# Minibinder substitutions against Marinimicrobia ferritin

The target is ferritin from a Marinimicrobia bacterium.

Target sequence: MKSKKVIEKLNDQISLEQIASQAYLGMAMWSEQNSFEGAANFFYAQSDEERSHMLKIVRYINSIGAEAIISSVDGASTNYSSLDALVSQGLENEKRVTAAIHELSTVALAEGDYQSFNFLQWFIVEQAEEEQKFQTIIDKFELLGTDGRALYSVDKFMGRMSTSETEEEISS

Starting binder: SAEADYLESVLQNALALFEKIFRKWEASGGKSEVLRRILVALARFYISLYSEHARKSSGELKDISTKFAQIHKDYYALL

In silico complex, binder last:
Amino acid sequence: MKSKKVIEKLNDQISLEQIASQAYLGMAMWSEQNSFEGAANFFYAQSDEERSHMLKIVRYINSIGAEAIISSVDGASTNYSSLDALVSQGLENEKRVTAAIHELSTVALAEGDYQSFNFLQWFIVEQAEEEQKFQTIIDKFELLGTDGRALYSVDKFMGRMSTSETEEEISS
Amino acid sequence: SAEADYLESVLQNALALFEKIFRKWEASGGKSEVLRRILVALARFYISLYSEHARKSSGELKDISTKFAQIHKDYYALL
């Protein structure tokens, strides 16, 4: 059964994923401009991943015979103070997306839309992994501090996170 | 009822996903902090979700009640 309320919230989620993709692109551009090559690669990959999450929802809405809607979104911010501030903002963004996915799943179940509830469980797990990804980077900053040596080390770590994903895709 | 049976099946599928990840954590000897943090987040969500729906059900979800107890036990093992 297709709930009008659930379809509206699925379309709201498209916008949230699109906003996240745009925000990570802005963070990637800032990182590159500030000579954080590892972080830049990480945030470019993160931007692509959020776009894939958006498209996954679009395809689902189409598959159930509903109308997917692409809304306008504001441009990405370019005003960032530091790499550790970027990563903290990234975690906060992921927490907002997680809360929205949890709310959407709760509404789907309450409306008896079990197909949409099942679809959303992939996102429940994905968001836990996304938050953990950012928390791992934050743990590095907590261990090392935020001086120039720490920034260099964390930048290289973030680049390795991105490179590992690329090598895994090539080898599979 | 048929509606209660379908709801129970849907909740069991969600809990099976949690249990699959929990078995991976156990296979690490309980040492993966990454998996532990993921499982804690999932457990909190699913326990809250199930508790809300258990209040609305008049005992028709007896099978899922056993699965809820297992998730609750698994959650304590993560702490």
């Amino acid at each position: 059964m297709k709930s009008k309320k659930v379809i509206e919230k699925l379309n709201d989620q498209i916008s949230l994923e699109q906003i996240a993709s745009q925000a990570y692109l802005g963070m990637a551009m800032w990182s590159e401009q500030n000579s954080f090559e590892g972080a830049a690669n990480f945030f470019y990959a993160q931007s692509d991943e959020e776009r894939s999450h958006m498209l996954k929802i679009v395809r689902y809405i189409n598959s159930i015979g509903a109308e997917a809607i692409i809304s306008s979104v504001d441009g990405a911010s370019t005003n960032y103070s530091s790499l550790d501030a970027l990563v903290s903002q990234g975690l906060e963004n992921e927490k907002r997306v997680t809360a929205a996915i949890h709310e959407l799943s709760t509404v789907a179940l309450a409306e008896g839309d079990y197909q949409s509830f099942n679809f959303l469980q992939w996102f429940i797990v994905e968001q836990a992994e996304e938050e953990q990804k950012f928390q791992t980077i934050i743990d590095k900053f907590e261990l090392l501090g935020t001086d120039g040596r720490a920034l260099y080390s964390v930048d290289k770590f973030m680049g390795r996170m991105s490179t590992s994903e690329t090598e895994e895709e090539i080898s599979s | 009822s048929a509606e209660a049976d379908y709801l129970e099946s849907v909740l069991q599928n969600a809990l099976a996903l949690f249990e699959k990840i929990f078995r991976k954590w156990e296979a690490s000897g309980g040492k993966s902090e990454v998996l532990r943090r993921i499982l804690v987040a999932l457990a909190r969500f699913y326990i809250s979700l199930y508790s809300e729906h258990a209040r609305k059900s008049s005992g028709e979800l007896k099978d899922i009640s056993t699965k809820f107890a297992q998730i609750h036990k698994d959650y304590y093992a993560l702490l």

All structures and binding effects here are model predictions, and experiments might show otherwise.

## 1. G30K+Y50F

The starting binder is the first template, the design a mutant is built on and compared with. Neither its loop residue G30 nor Y50 in helix 2 has a steady target contact. The mutant is a better predicted binder and becomes the template. K30 and F50 also stay off the target, although binder Y46 gains packing against target I124. Any benefit is probably indirect and cannot be assigned to either substitution.

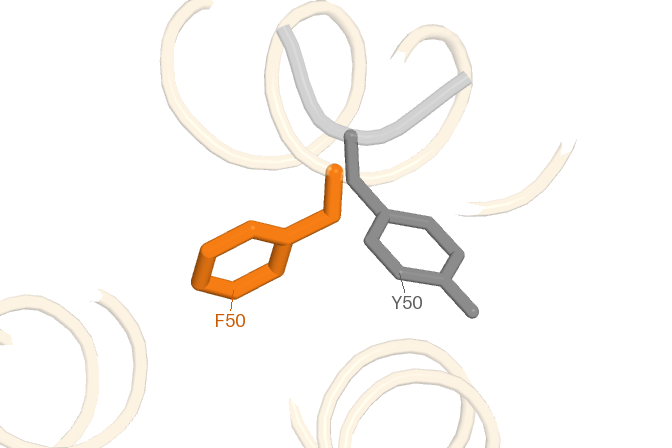
Y50F, with the old side chain gray and the new one orange; target residues, blue in the close-ups, are too distant to appear here. The close-ups each come from a single predicted structure, whose polar contacts are dashed; the description keeps to bonds found in a majority of the models.

## 2. F45L

Binder F45, in helix 2, rests against target H102 and I124. Leucine here is predicted to be severely damaging, and no reliable bound arrangement emerges. Though still hydrophobic, it probably cannot replace the ring's broad, flat surface.

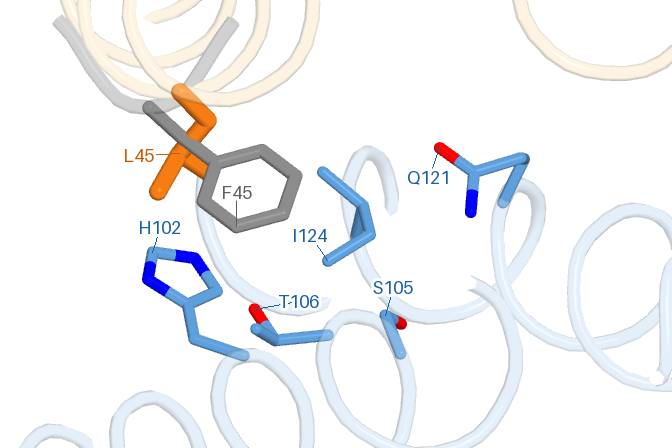
F45L laid onto the template's pose, near target H102, T106 and I124.

## 3. L7N+V10S

In binder helix 1, L7 touches target Y114, while V10 lies against Y114, F117 and N118. The mutant comes out far behind in the prediction and cannot be placed with confidence. Polar side chains likely make poor cover for this aromatic patch, though either substitution could be responsible.

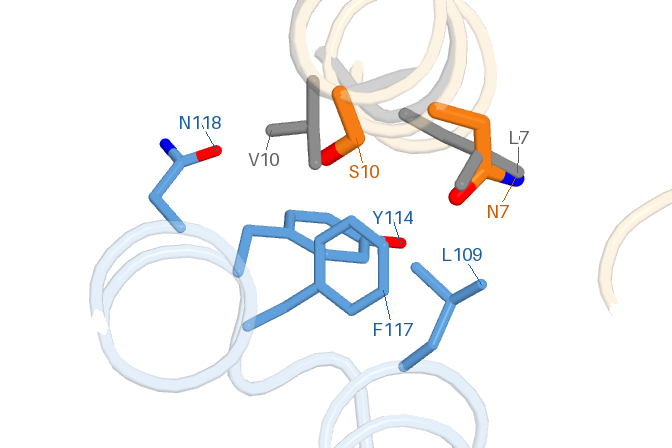
L7N+V10S laid onto the template's pose, near target L109, Y114, F117 and N118.

## 4. L11A+F45L

Binder L11, in helix 1, grazes target F117, and F45 contacts target H102 and I124. The pair gives a poorer predicted binder. A11 has no steady contact, L45 moves to target T106 and F117, and the shifted binder loses its R37 salt bridge to target D139. Losing the ring is again a plausible cause; why the drop is smaller than with F45L alone is unclear.

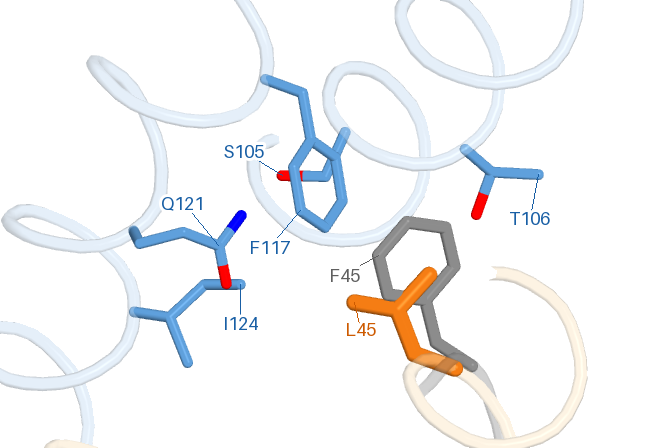
F45L near target T106, F117 and I124, with the old binder laid onto the new pose.

## 5. A14I+Q70R

Binder A14, in helix 1, just reaches target Q121, while Q70 in helix 3 has no steady contact. This mutant is expected to be a much weaker binder. I14 meets target F117 and R70 stays off the target. The binder shifts, separating its V10 from target Y114 and moving the R37 salt bridge from target D139 to E131. Isoleucine may be too bulky here, but its effect is not isolated.

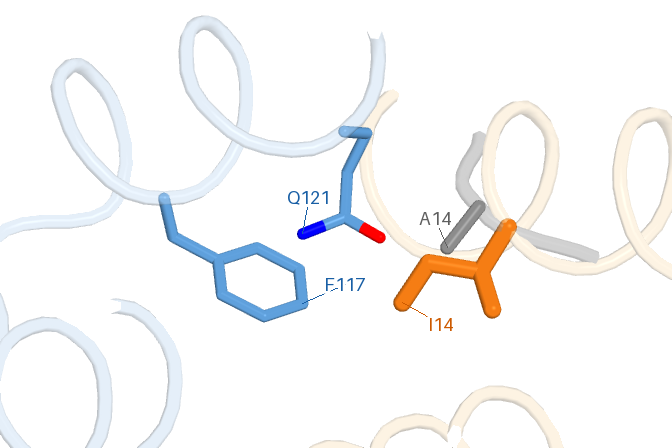
A14I beside target F117 and Q121.

## 6. S48P

S48 lies in binder helix 2 without a steady target contact. Proline is predicted to be advantageous, and the mutant becomes the template. P48 makes no steady contact either, but the binder shifts: E33, V34 and R37 gain packing on target Q132, E129 and A128, respectively, while L17 leaves target Q121 and V125 and the bridge to target D139 is lost. Proline usually bends or destabilizes a helix, and these contacts do not explain the gain.

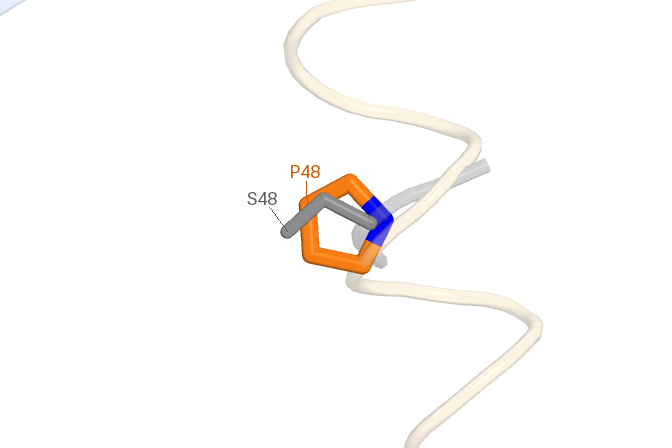
S48P, with the old binder laid onto the new pose and no target residue close enough to draw.

## 7. V34E+R37L

In binder helix 2, V34 touches target E129 and Q132. Binder R37 lies along target A128, forms a salt bridge with E131 and hydrogen-bonds to Q132. The mutant is a far poorer predicted binder. E34 only brushes target Q132, L37 keeps just its packing there, and the pose changes. Removing a positive charge and adding a negative one beside target glutamates is probably unfavorable.

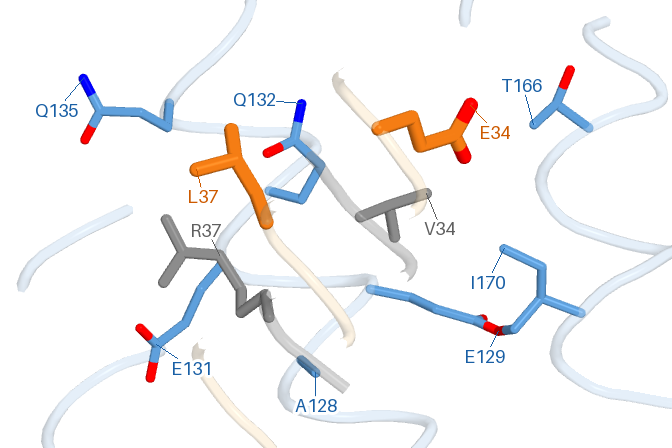
V34E+R37L near target E129, E131 and Q132.

## 8. A14V+H53F

Binder A14 lightly touches target Q121, and H53 in helix 2 hydrogen-bonds to target Y114. Together the substitutions are predicted to be very damaging. V14 presses against target Q121, F53 has no steady contact, and binder N13 loses its hydrogen bond to target N118. Crowding by valine, which also favors helices less than alanine does, or loss of the histidine's bond could account for this.

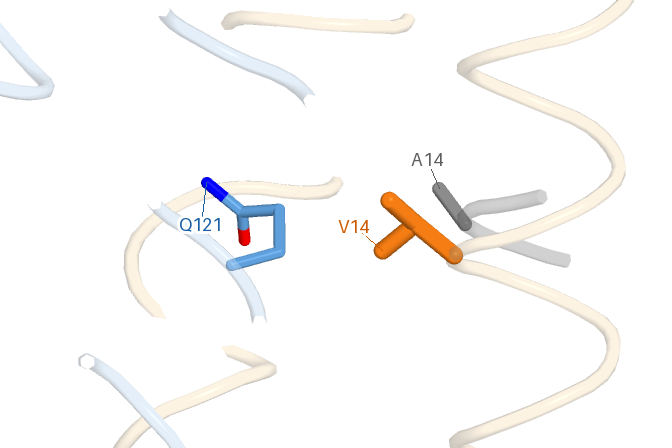
A14V beside target Q121.

## 9. Y6E+H72F

Binder Y6, in helix 1, contacts target Y114 and Q115; H72, in helix 3, has no steady contact. The mutant comes out far ahead in the prediction and becomes the template. E6 keeps the contact with target Y114, while F72 stays off the target. In the shifted pose, binder E3 hydrogen-bonds to target Y114 and binder L11 packs against target F117. A slimmer residue 6 may let helix 1 settle better, or F72 may stabilize the fold; the two are not tested separately.

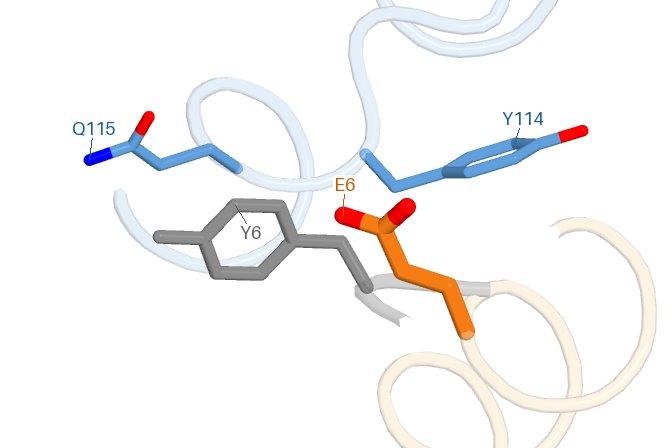
Y6E beside target Y114 and Q115.

## 10. L17R+H53F

Binder L17, in helix 1, lies against target Q121 and V125, and binder H53 now touches target L109. Predicted binding is essentially unchanged, so the template stays. R17 keeps both contacts and adds target W122, while F53 reaches target A110 as well as L109. Arginine's long aliphatic stem can probably stand in for leucine.

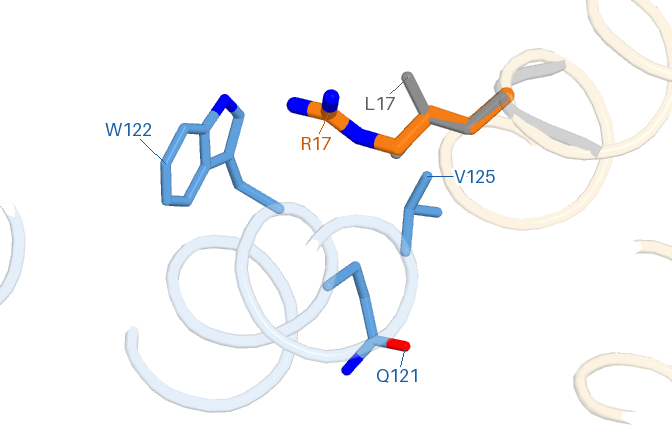
L17R near target Q121, W122 and V125.

## 11. F45Y

The ring of binder F45 sits against target H102 and I124. Tyrosine is predicted to be tolerated, without improving on the template. It preserves that packing and adds hydrogen bonds to target S105, T106 and the H102 backbone. The ring appears to be what matters, and the new bonds may only repay the cost of taking the hydroxyl out of water.

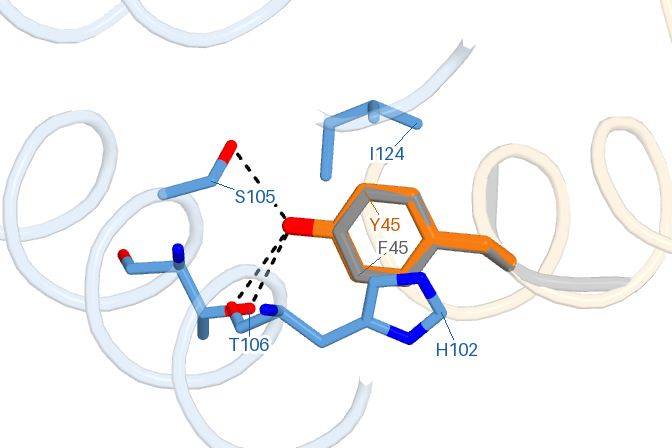
F45Y among target H102, S105, T106 and I124.

## 12. L35F+F50L

In binder helix 2, L35 touches S171 in the target's C-terminal tail, and F50 now contacts target L109 and F117. The mutant comes out level in the prediction and is not kept. F35 meets target I170, while L50 only grazes target L109. Both positions seem to accept another hydrophobic residue, unless their effects cancel.

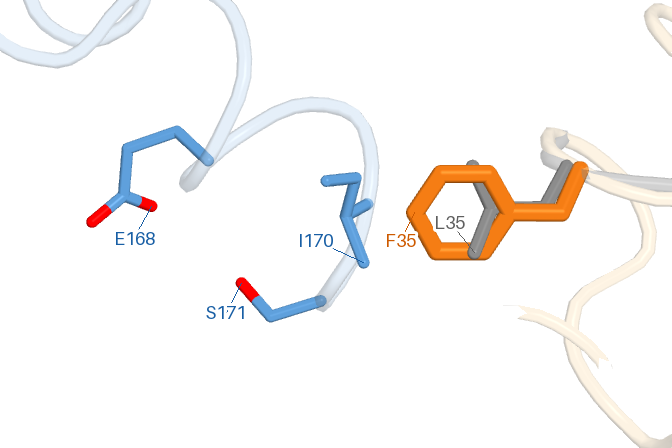
L35F near target E168, I170 and S171.

## 13. V34A+H53Q

Binder V34 now touches target S171, and binder H53 contacts target L109. The mutant is expected to bind about as well as the template, which is retained. A34 lies against target Q132, and Q53 keeps the L109 contact. These peripheral positions appear to need neither valine's bulk nor histidine's ring.

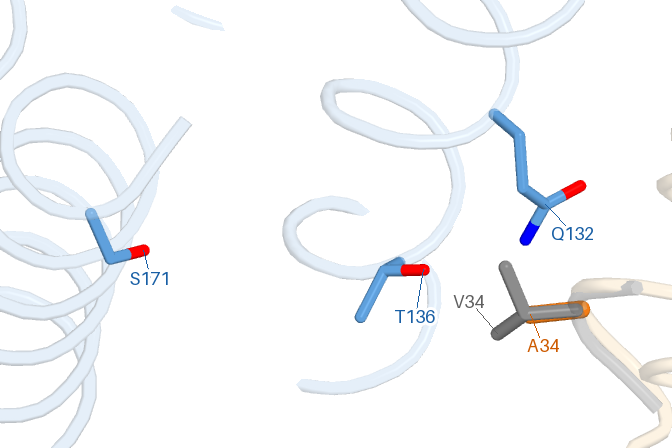
V34A near target Q132, T136 and S171.

## 14. A41M

Binder A41, in helix 2, only just meets target A128. Methionine makes no real difference to predicted binding and is not carried forward. It reaches target T98, A128 and E131, while binder Y46 loses contact with target I124. There seems to be room for a flexible side chain, with little reward for filling it.

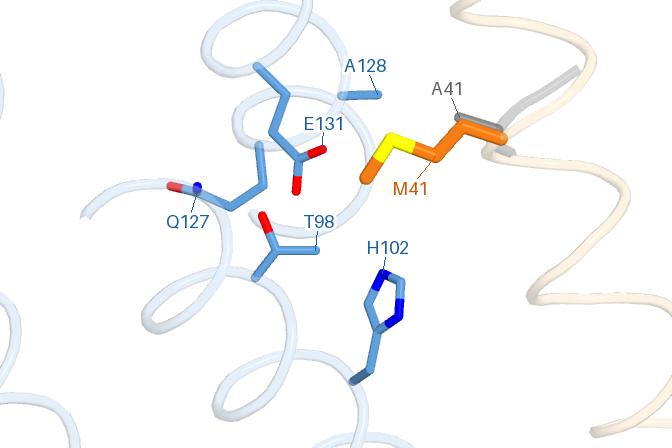
A41M near target T98, A128 and E131.

## 15. R37V

In this template, binder R37 lies against target Q132 and forms a salt bridge with target D139. Valine is predicted to be tolerated but brings no gain. It keeps the Q132 contact and loses the bridge, which probably contributes little. This points toward V34E in mutant 7, although that template sat differently.

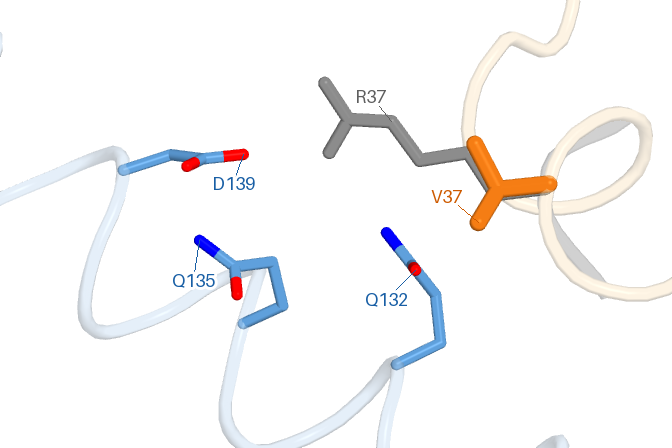
R37V near target Q132, Q135 and D139.

## 16. H53F

Binder H53 touches target L109. With this substitution alone, the mutant is neither a better nor a poorer predicted binder. F53 contacts target L109 and A110, apparently to little effect. That makes A14V the likelier cause in mutant 8, with the caveat that H53 then had a hydrogen bond to lose.

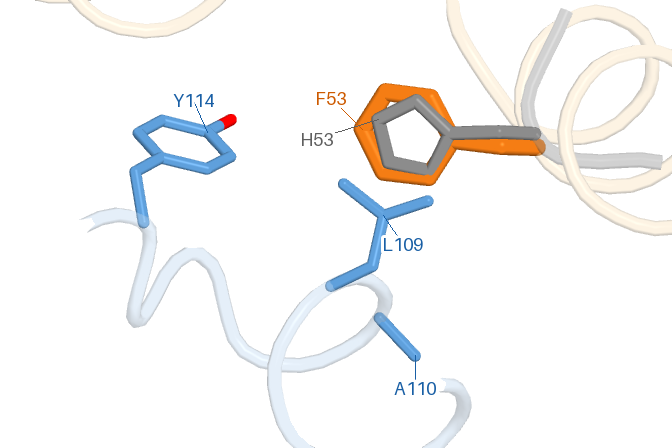
H53F near target L109, A110 and Y114.

## 17. F45G

Binder F45 covers target H102 and I124. With glycine in its place, the mutant is expected to be a weaker binder. G45 scarcely reaches target H102, and binder L49 loses contact with target T106. Removing the ring likely leaves a gap, and glycine may also loosen the helix.

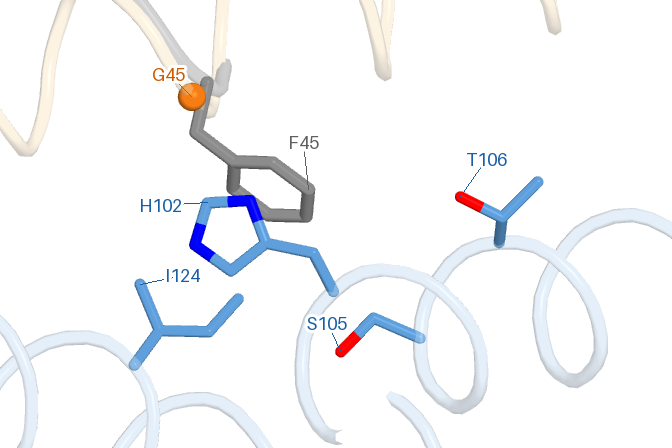
F45G near target H102, T106 and I124.

## 18. L11K+A14P

In binder helix 1, L11 contacts target F117 and A14 contacts target Q121. The mutant falls far behind in the prediction. K11 has no steady contact, while P14 lies against both target residues. Lysine gives up hydrophobic packing and proline may distort the helix, so either could be the cause.

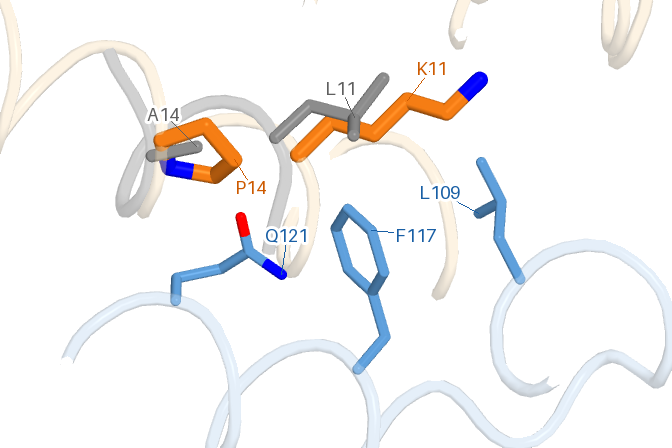
L11K+A14P near target L109, F117 and Q121.

## Best design and what the target favors

The best predicted binder is mutant 9, which carries Y6E+G30K+S48P+Y50F+H72F and comes out far ahead of the start, with a confidently modelled interface.

Final binder: SAEADELESVLQNALALFEKIFRKWEASGKKSEVLRRILVALARFYIPLFSEHARKSSGELKDISTKFAQIFKDYYALL

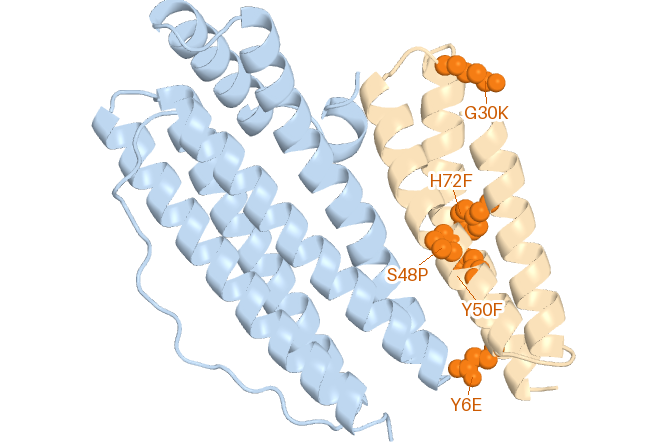
The final complex, with the target pale blue, the binder pale orange and side chains that differ from the start as orange spheres.

The predictions favor an aromatic residue, phenylalanine or tyrosine, at binder position 45 against target H102 and I124; leucine and glycine both fare worse. They also favor hydrophobic cover for target Y114 and F117 from binder L7, V10 and L11, and a small alanine at binder position 14 beside target Q121, although this evidence comes from paired substitutions.

Binder I38, L42, Y46 and L49 supply further packing along the target helices, and binder E3, N13 and Y46 hydrogen-bond to target Y114, N118 and Q121, respectively. None of these is substituted, so their importance is inferred from structure alone.

In the final template, binder positions 17, 34, 35, 37, 41, 50 and 53 accept the replacements tried, and extra contacts there bring no predicted gain. The predictions argue against losing the ring at 45, polar residues at 7, 10 and 11, larger residues or proline at 14, and probably an acidic residue at 34 near the target's glutamates.